Mutations in an antibody Fv directed at a helix-turn-helix protein

The target was a helix-turn-helix domain-containing protein from Streptosporangiaceae: MWREETTVNATLRLRKDELAKHRVRAGLKTEGDLAAAMGADRGTVNRVMRGRAKPSQDFIASLMAALNDDVAFGDIWEVIPADSGESHR

The starting Fv, with its heavy chain (HC) and light chain (LC) each numbered sequentially: VH: EVQLVESGGGLVQPGGSLRLSCAASGFTVSDYRMHWVRQAPGKGLEWVASIRSKSGRTSYADSVKGRFTISADTSKNTAYLQMNSLRAEDTAVYYCARNGELDRKVYSGFLAYWGQGTLVTVSS VL: DIQMTQSPSSLSASVGDRVTITCRASQSIVFVLAWYQQKPGKAPKLLIYSADTLQSGVPSRFSGSRSGTDFTLTISSLQPEDFATYYCQQYFTRPYTFGQGTKVEIK

Predicted complex (target, then binder):
Amino acid sequence: MWREETTVNATLRLRKDELAKHRVRAGLKTEGDLAAAMGADRGTVNRVMRGRAKPSQDFIASLMAALNDDVAFGDIWEVIPADSGESHR
Amino acid sequence: EVQLVESGGGLVQPGGSLRLSCAASGFTVSDYRMHWVRQAPGKGLEWVASIRSKSGRTSYADSVKGRFTISADTSKNTAYLQMNSLRAEDTAVYYCARNGELDRKVYSGFLAYWGQGTLVTVSS
Amino acid sequence: DIQMTQSPSSLSASVGDRVTITCRASQSIVFVLAWYQQKPGKAPKLLIYSADTLQSGVPSRFSGSRSGTDFTLTISSLQPEDFATYYCQQYFTRPYTFGQGTKVEIK
């Protein structure tokens, strides 16, 4: 039951190099292939992959399901401070 | 109904080998990650190994790497743990377990179903 | 490896007591933690996954919570069948590690 409020002052960042390894093993060569396997909007996948949008709970669950491999949550996601010592506006 | 039944435990001398079996019913082994978890007498739980049989990917605890091999035979819906070069510290009840269903919020890696366990005793 | 440290190692309580057990992760695991109950001679039984989600069939007197890397299992009113050993387990990254266990005994 992941919620942004339960990870106060933290964000999830996608480990792009690790995801690329697992995508290849799952036969998902392009972001379009990934979006199709996730049942997700291609634009949403693009924005999350570029760090332009925070992943939703559904995005995270769909991504992990699409990889269909022995992949732990921490293989794909890392926790970083939401505010690395500065206030945001 | 999900069931896991372990077999193959017993008494073995140090340096010996055993193969444990985990017969699964109520689900298809290739759809899930299968795990072995052990518990030494009077001690806590230790994760040993896992397999995602669809991809063939395996993972091991450092304490068993190079000595134990997890595998699965999807035609028999059974997972196995081949244990070689056994040591006294491998003495434990060995449980087979299956991960849970994918949570819509978090990937499934918790152990929702467990077998009854099979005792492995490594002793001179 | 991520170490899970449970506290206390054991406790004595009476039926009806509120019991809390804590588990601390050596690094962030977000909420990727499960709680198990084990009775003597039996396999562990899943109680809670994702830190606070009750497994189907588990009584509502069990609850889980998270504050940073500290996780808590609470039994709101201890019942006779709840005397057991409890384990936390992180499944954030391999190897999937368990806490050392907390034995809950009759006072």

All structures and outcomes here were computed, and no affinity was measured.

The first trial introduced HC Arg57Ile + HC Gly109Gln, and predicted affinity was higher. Arg57, in CDR-H2, had formed a salt bridge with target Asp69 but lay close to the like charge of target Arg25. Isoleucine rested against target Asp70, while the new glutamine in CDR-H3 hydrogen-bonded to the Asp69 backbone, which glycine had not engaged. Either relief of repulsion or the added bond could have helped. Both mutations entered the parent sequence, the running best against which each trial was compared.

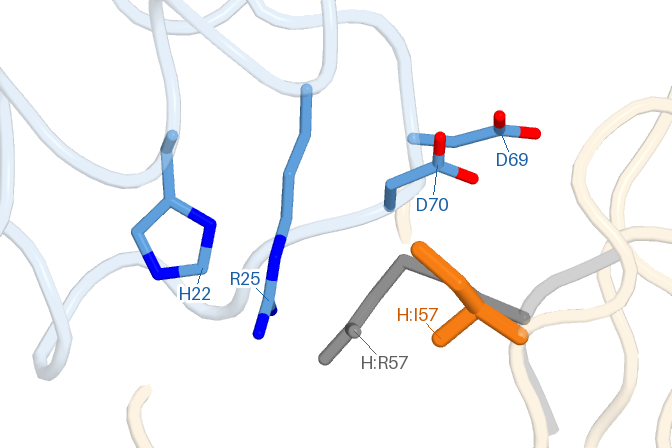
HC Arg57Ile, with the old side chain in gray, the new one in orange, and target Arg25, Asp69 and Asp70 in blue. These views use one predicted model apiece and draw its polar contacts as dashes; only those that persist from model to model count as bonds in the text.

With HC Leu102Lys, computed binding was essentially unchanged. This CDR-H3 leucine had no stable contact in the parent, and lysine only grazed target Asn68 and Asp69. A positive charge near an acidic residue apparently offered little by proximity alone, and leucine stayed.

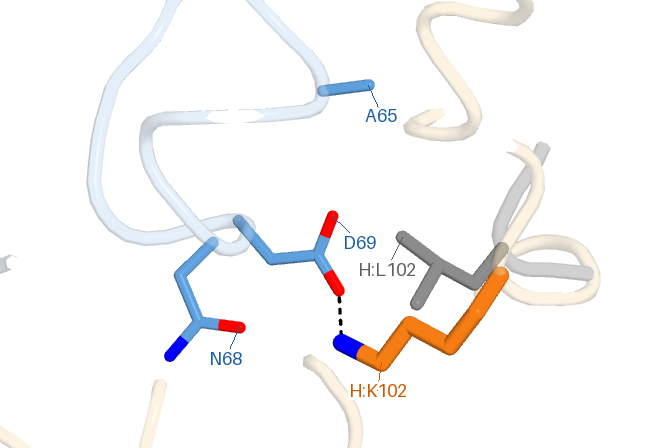
HC Leu102Lys beside target Ala65, Asn68 and Asp69.

HC Tyr107Phe was expected to be a stronger binder. The CDR-H3 tyrosine had lain against target Met64 and Phe73 and hydrogen-bonded to the Phe73 backbone. Phenylalanine gave up that bond, kept the packing and also reached target Ala72. This nonpolar patch probably suited a plain ring better than one bearing a hydroxyl, which is costly to strip of water. The mutation was carried forward.

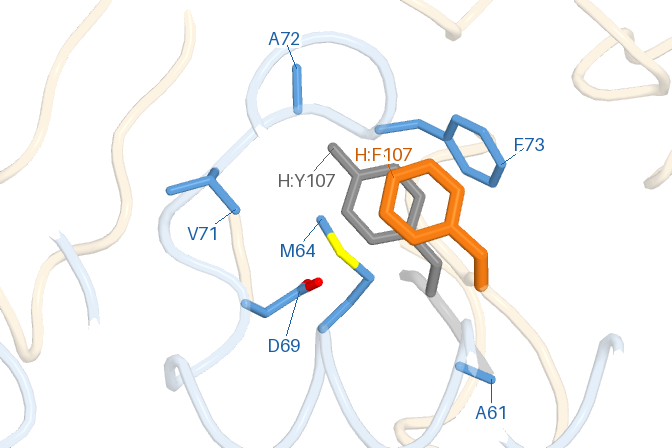
HC Tyr107Phe among target Met64, Ala72 and Phe73.

Computed binding went down sharply with HC Arg33Tyr. From CDR-H1, arginine had hydrogen-bonded to the backbone of target Asp69 and Asp70. Tyrosine still bonded to Asp70 and leaned against it, but bonds from HC Arg52, Ser55 and Asn99 to the same target loop disappeared. A neutral ring seemed a poor substitute for a flexible cation beside these aspartates, and arginine was retained.

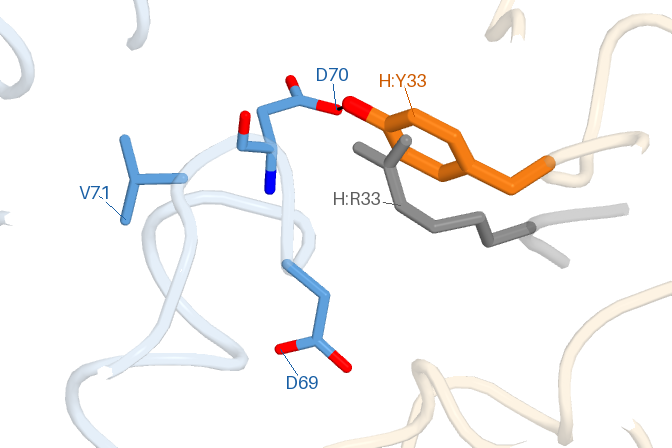
HC Arg33Tyr with target Asp69, Asp70 and Val71.

HC Arg52Asn + HC Leu102Lys left predicted affinity about level. In CDR-H2, arginine's hydrogen bond to the target Asn68 backbone gave way to one from asparagine to target Asp70. Lys102 formed a salt bridge with target Asp69, which leucine had simply lain against. The pose shifted, and HC Arg33 traded its earlier backbone bonds for other contacts, including a salt bridge with Asp70. The exchanges may have balanced out, and neither mutation was kept.

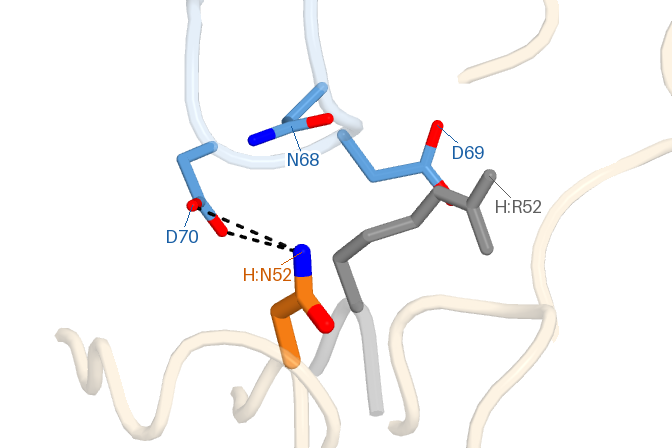
HC Arg52Asn next to target Asn68, Asp69 and Asp70.

The next trial, HC Arg104Lys, also made no clear difference to computed binding. Lysine reproduced the contacts of this CDR-H3 arginine: a hydrogen bond to the backbone of target Ala37, packing against target Met38 and Ser62, and a main-chain bond with Ser62. Both side chains carry a positive tip on a long aliphatic stem, which likely made them interchangeable. The parent kept arginine.

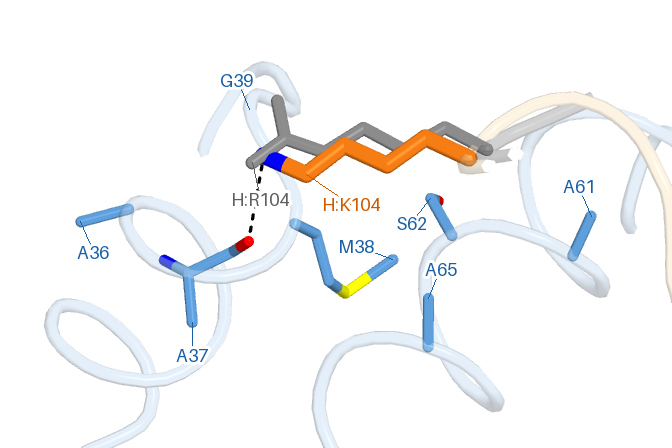
HC Arg104Lys near target Ala37, Met38 and Ser62.

HC Gly100Pro was expected to bind about as well as the parent. Neither residue made a lasting target contact, although nearby HC Leu102 came to rest on target Asn68. CDR-H3 apparently tolerated proline's backbone restraint without profiting from it, and glycine remained.

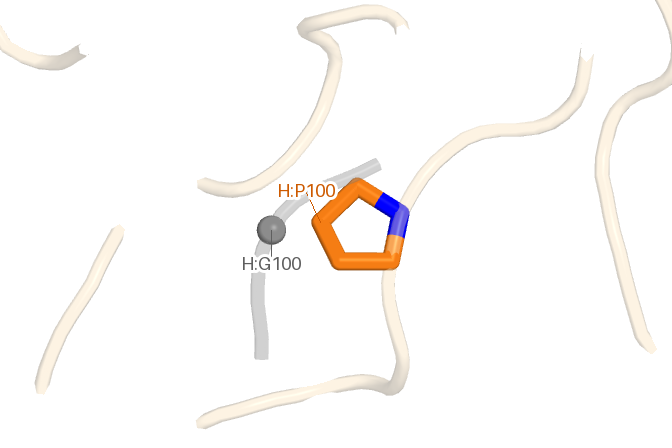
HC Gly100Pro, with no target residue close enough to be drawn.

For HC Arg52Asn + LC Thr93Ser, predicted affinity was similar to the parent's. This time asparagine preserved the bond to the target Asn68 backbone and added one to target Asp70, while HC Arg33 again exchanged backbone bonds for a salt bridge with Asp70. In CDR-L3, serine brushed target Ala72 as threonine had. The acidic loop seemed to accept several equivalent polar arrangements, and the pair was set aside.

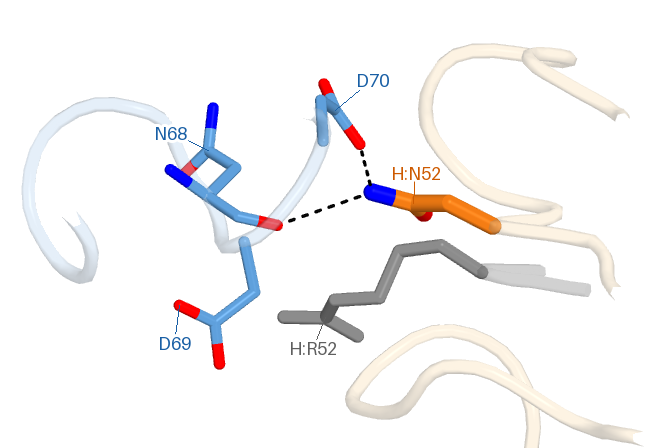
HC Arg52Asn alongside target Asn68, Asp69 and Asp70.

HC Ile57Met + HC Phe107Gln was expected to be a much weaker binder. Methionine lay against target Arg25 and Asp70, as isoleucine did in this parent. Glutamine still met target Met64 and Phe73 but lost Ala72, and HC Arg104 let go of target Ala37 and Met38. Placing a polar amide on the nonpolar patch was the likelier cause, although neither mutation was tested alone. Both were discarded.

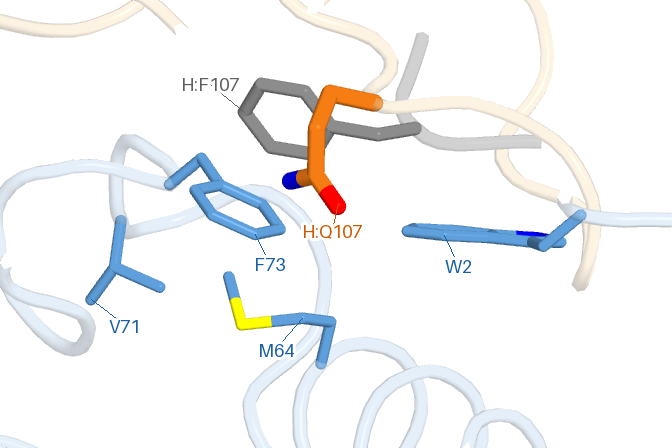
HC Phe107Gln with target Met64, Val71 and Phe73, the old binder laid onto the new pose.

Computed binding held steady with HC Leu102Lys + LC Thr93Ser. Lysine gave up leucine's packing on target Asp69 and only skimmed Asn68, while serine stayed in marginal contact with target Ala72. HC Arg104 lost its bond to the target Ala37 backbone, and HC Gln109 a bond to Asp69, suggesting that these bonds were not indispensable. The parent sequence stood.

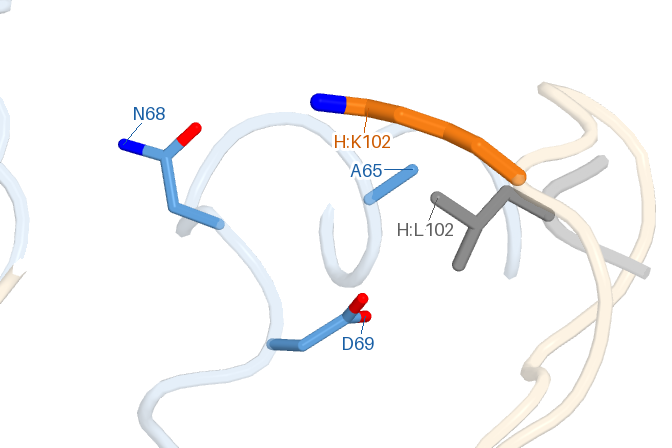
HC Leu102Lys close to target Ala65, Asn68 and Asp69.

Predicted affinity was far lower for HC Arg104Gly. Glycine retained none of arginine's contacts with target Ala37, Met38 and Ser62. The pose moved, and CDR-H1 and CDR-H2 lost bonds to target Asp70. Since lysine had been tolerated, a long cationic side chain here probably helped to seat the whole Fv, although glycine may also have loosened the loop. Arginine was kept.

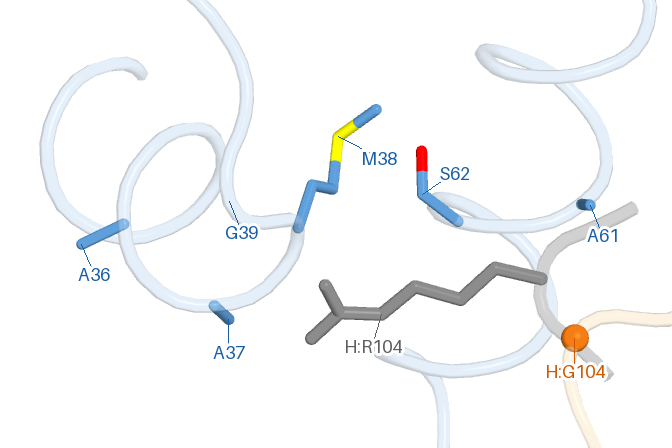
HC Arg104Gly facing target Ala37, Met38 and Ser62.

With HC Ile57Asp, computed binding stayed much the same. Aspartate made only glancing contact with target Arg25 and Asp70, where isoleucine had packed, and LC Arg94 lost its salt bridge with target Asp75. Isoleucine remained in the parent, but its packing seemed to count for little. Any benefit at this position in the first trial may therefore have come from removing arginine.

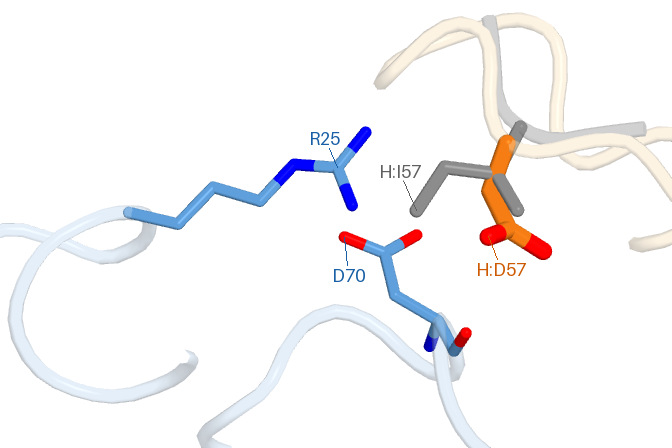
HC Ile57Asp with target Arg25 and Asp70.

HC Lys105Asn + LC Val32Asn was expected to be a far weaker binder, and its pose could not be modelled reliably. In the parent, the CDR-H3 lysine had lightly touched target Asp58 and Ala61, and the CDR-L1 valine had lain against target Phe73. Losing a charge near Asp58 or putting an amide beside Phe73 could each have been costly, but no new contacts could be trusted to distinguish these explanations. Neither mutation was adopted.

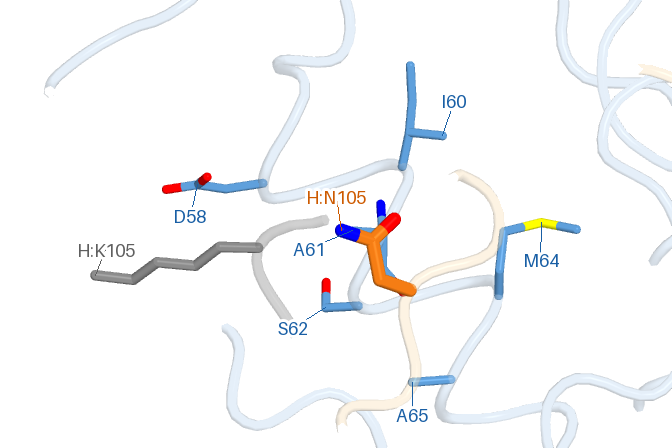
HC Lys105Asn near target Asp58 and Ala61, the variant laid onto the earlier design's pose.

Computed binding went up with LC Arg94Phe. The CDR-L3 arginine had formed a salt bridge with target Asp75, whereas phenylalanine settled against target Ala72. The pose shifted: HC Phe107 left Ala72, HC Leu102 met target Asn68, and HC Arg104 gained a bond to the target Met38 backbone. Nonpolar packing, together with this reseating, plausibly outweighed a salt bridge that had already appeared dispensable. The mutation joined the parent sequence.

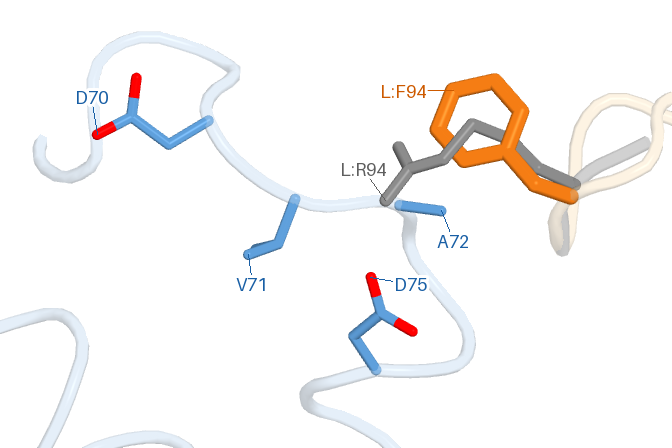
LC Arg94Phe beside target Asp70, Ala72 and Asp75.

For HC Arg104Phe + LC Ser28Thr, predicted affinity was much lower. Phenylalanine kept the packing and main-chain bond with target Ser62 but lost arginine's bonds to the backbone of target Ala37 and Met38. In CDR-L1, threonine touched target Val79 just as serine had. The pairing left the cause uncertain, but the lysine and glycine results pointed to position 104, where bulk apparently could not replace a cationic hydrogen-bond donor. The pair was dropped.

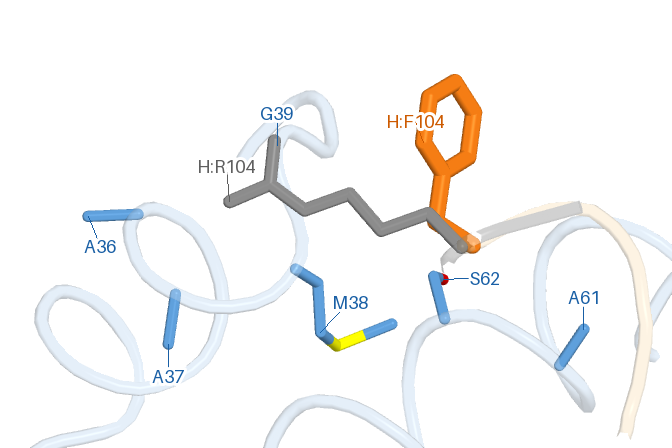
HC Arg104Phe with target Ala37, Met38 and Ser62.

LC Thr93Ser alone left computed binding about where it was. Threonine had made faint contact with target Ala72 and Asp75, and serine brushed only Ala72. The methyl group seemed to contribute little, and threonine stayed.

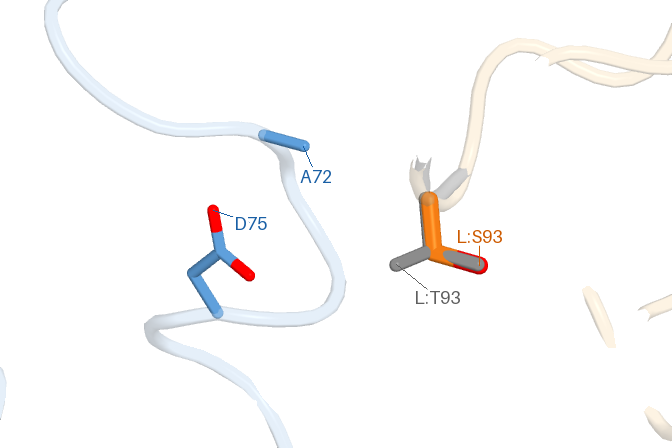
LC Thr93Ser near target Ala72 and Asp75.

The best design carried HC Arg57Ile + HC Tyr107Phe + HC Gly109Gln + LC Arg94Phe. Its predicted affinity was far higher than that of the starting Fv, and its interface was modelled with confidence.

Its sequence was: VH: EVQLVESGGGLVQPGGSLRLSCAASGFTVSDYRMHWVRQAPGKGLEWVASIRSKSGITSYADSVKGRFTISADTSKNTAYLQMNSLRAEDTAVYYCARNGELDRKVFSQFLAYWGQGTLVTVSS VL: DIQMTQSPSSLSASVGDRVTITCRASQSIVFVLAWYQQKPGKAPKLLIYSADTLQSGVPSRFSGSRSGTDFTLTISSLQPEDFATYYCQQYFTFPYTFGQGTKVEIK

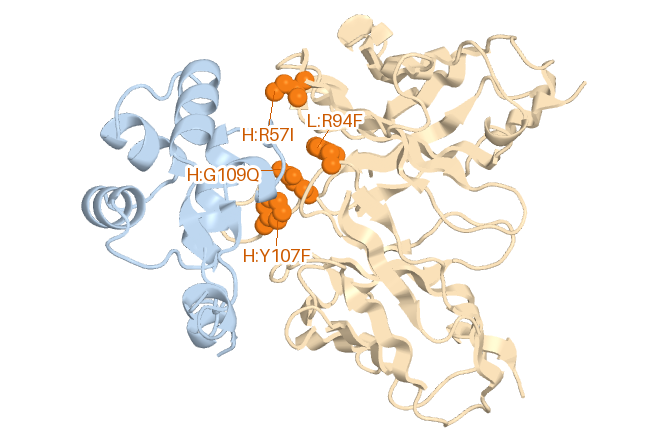
The whole final complex, with the target in pale blue, the binder in pale orange and side chains that differ from the start as orange spheres.

Against this target, the predictions favored nonpolar side chains around target Met64, Ala72 and Phe73, especially phenylalanine at HC 107 and LC 94. LC Val30, Phe31, Val32 and Phe92 also packed around Phe73. The acidic target loop from Asn68 to Asp70 was best served by keeping HC Arg33, with polar support from HC Ser55, Gln109 and either arginine or asparagine at HC 52. The backbone of target Ala37 and Met38 called for a long cation, arginine or lysine, at HC 104, while HC Lys105 paired with target Asp58 in the best design. HC 100, HC 102 and LC 93 tolerated the substitutions tried.

The predictions argued against tyrosine at HC 33 and glycine at HC 104. Less certainly, because the evidence came from paired mutations, they disfavored phenylalanine at HC 104, amides at HC 105, HC 107 or LC 32, and arginine at HC 57 beside target Arg25.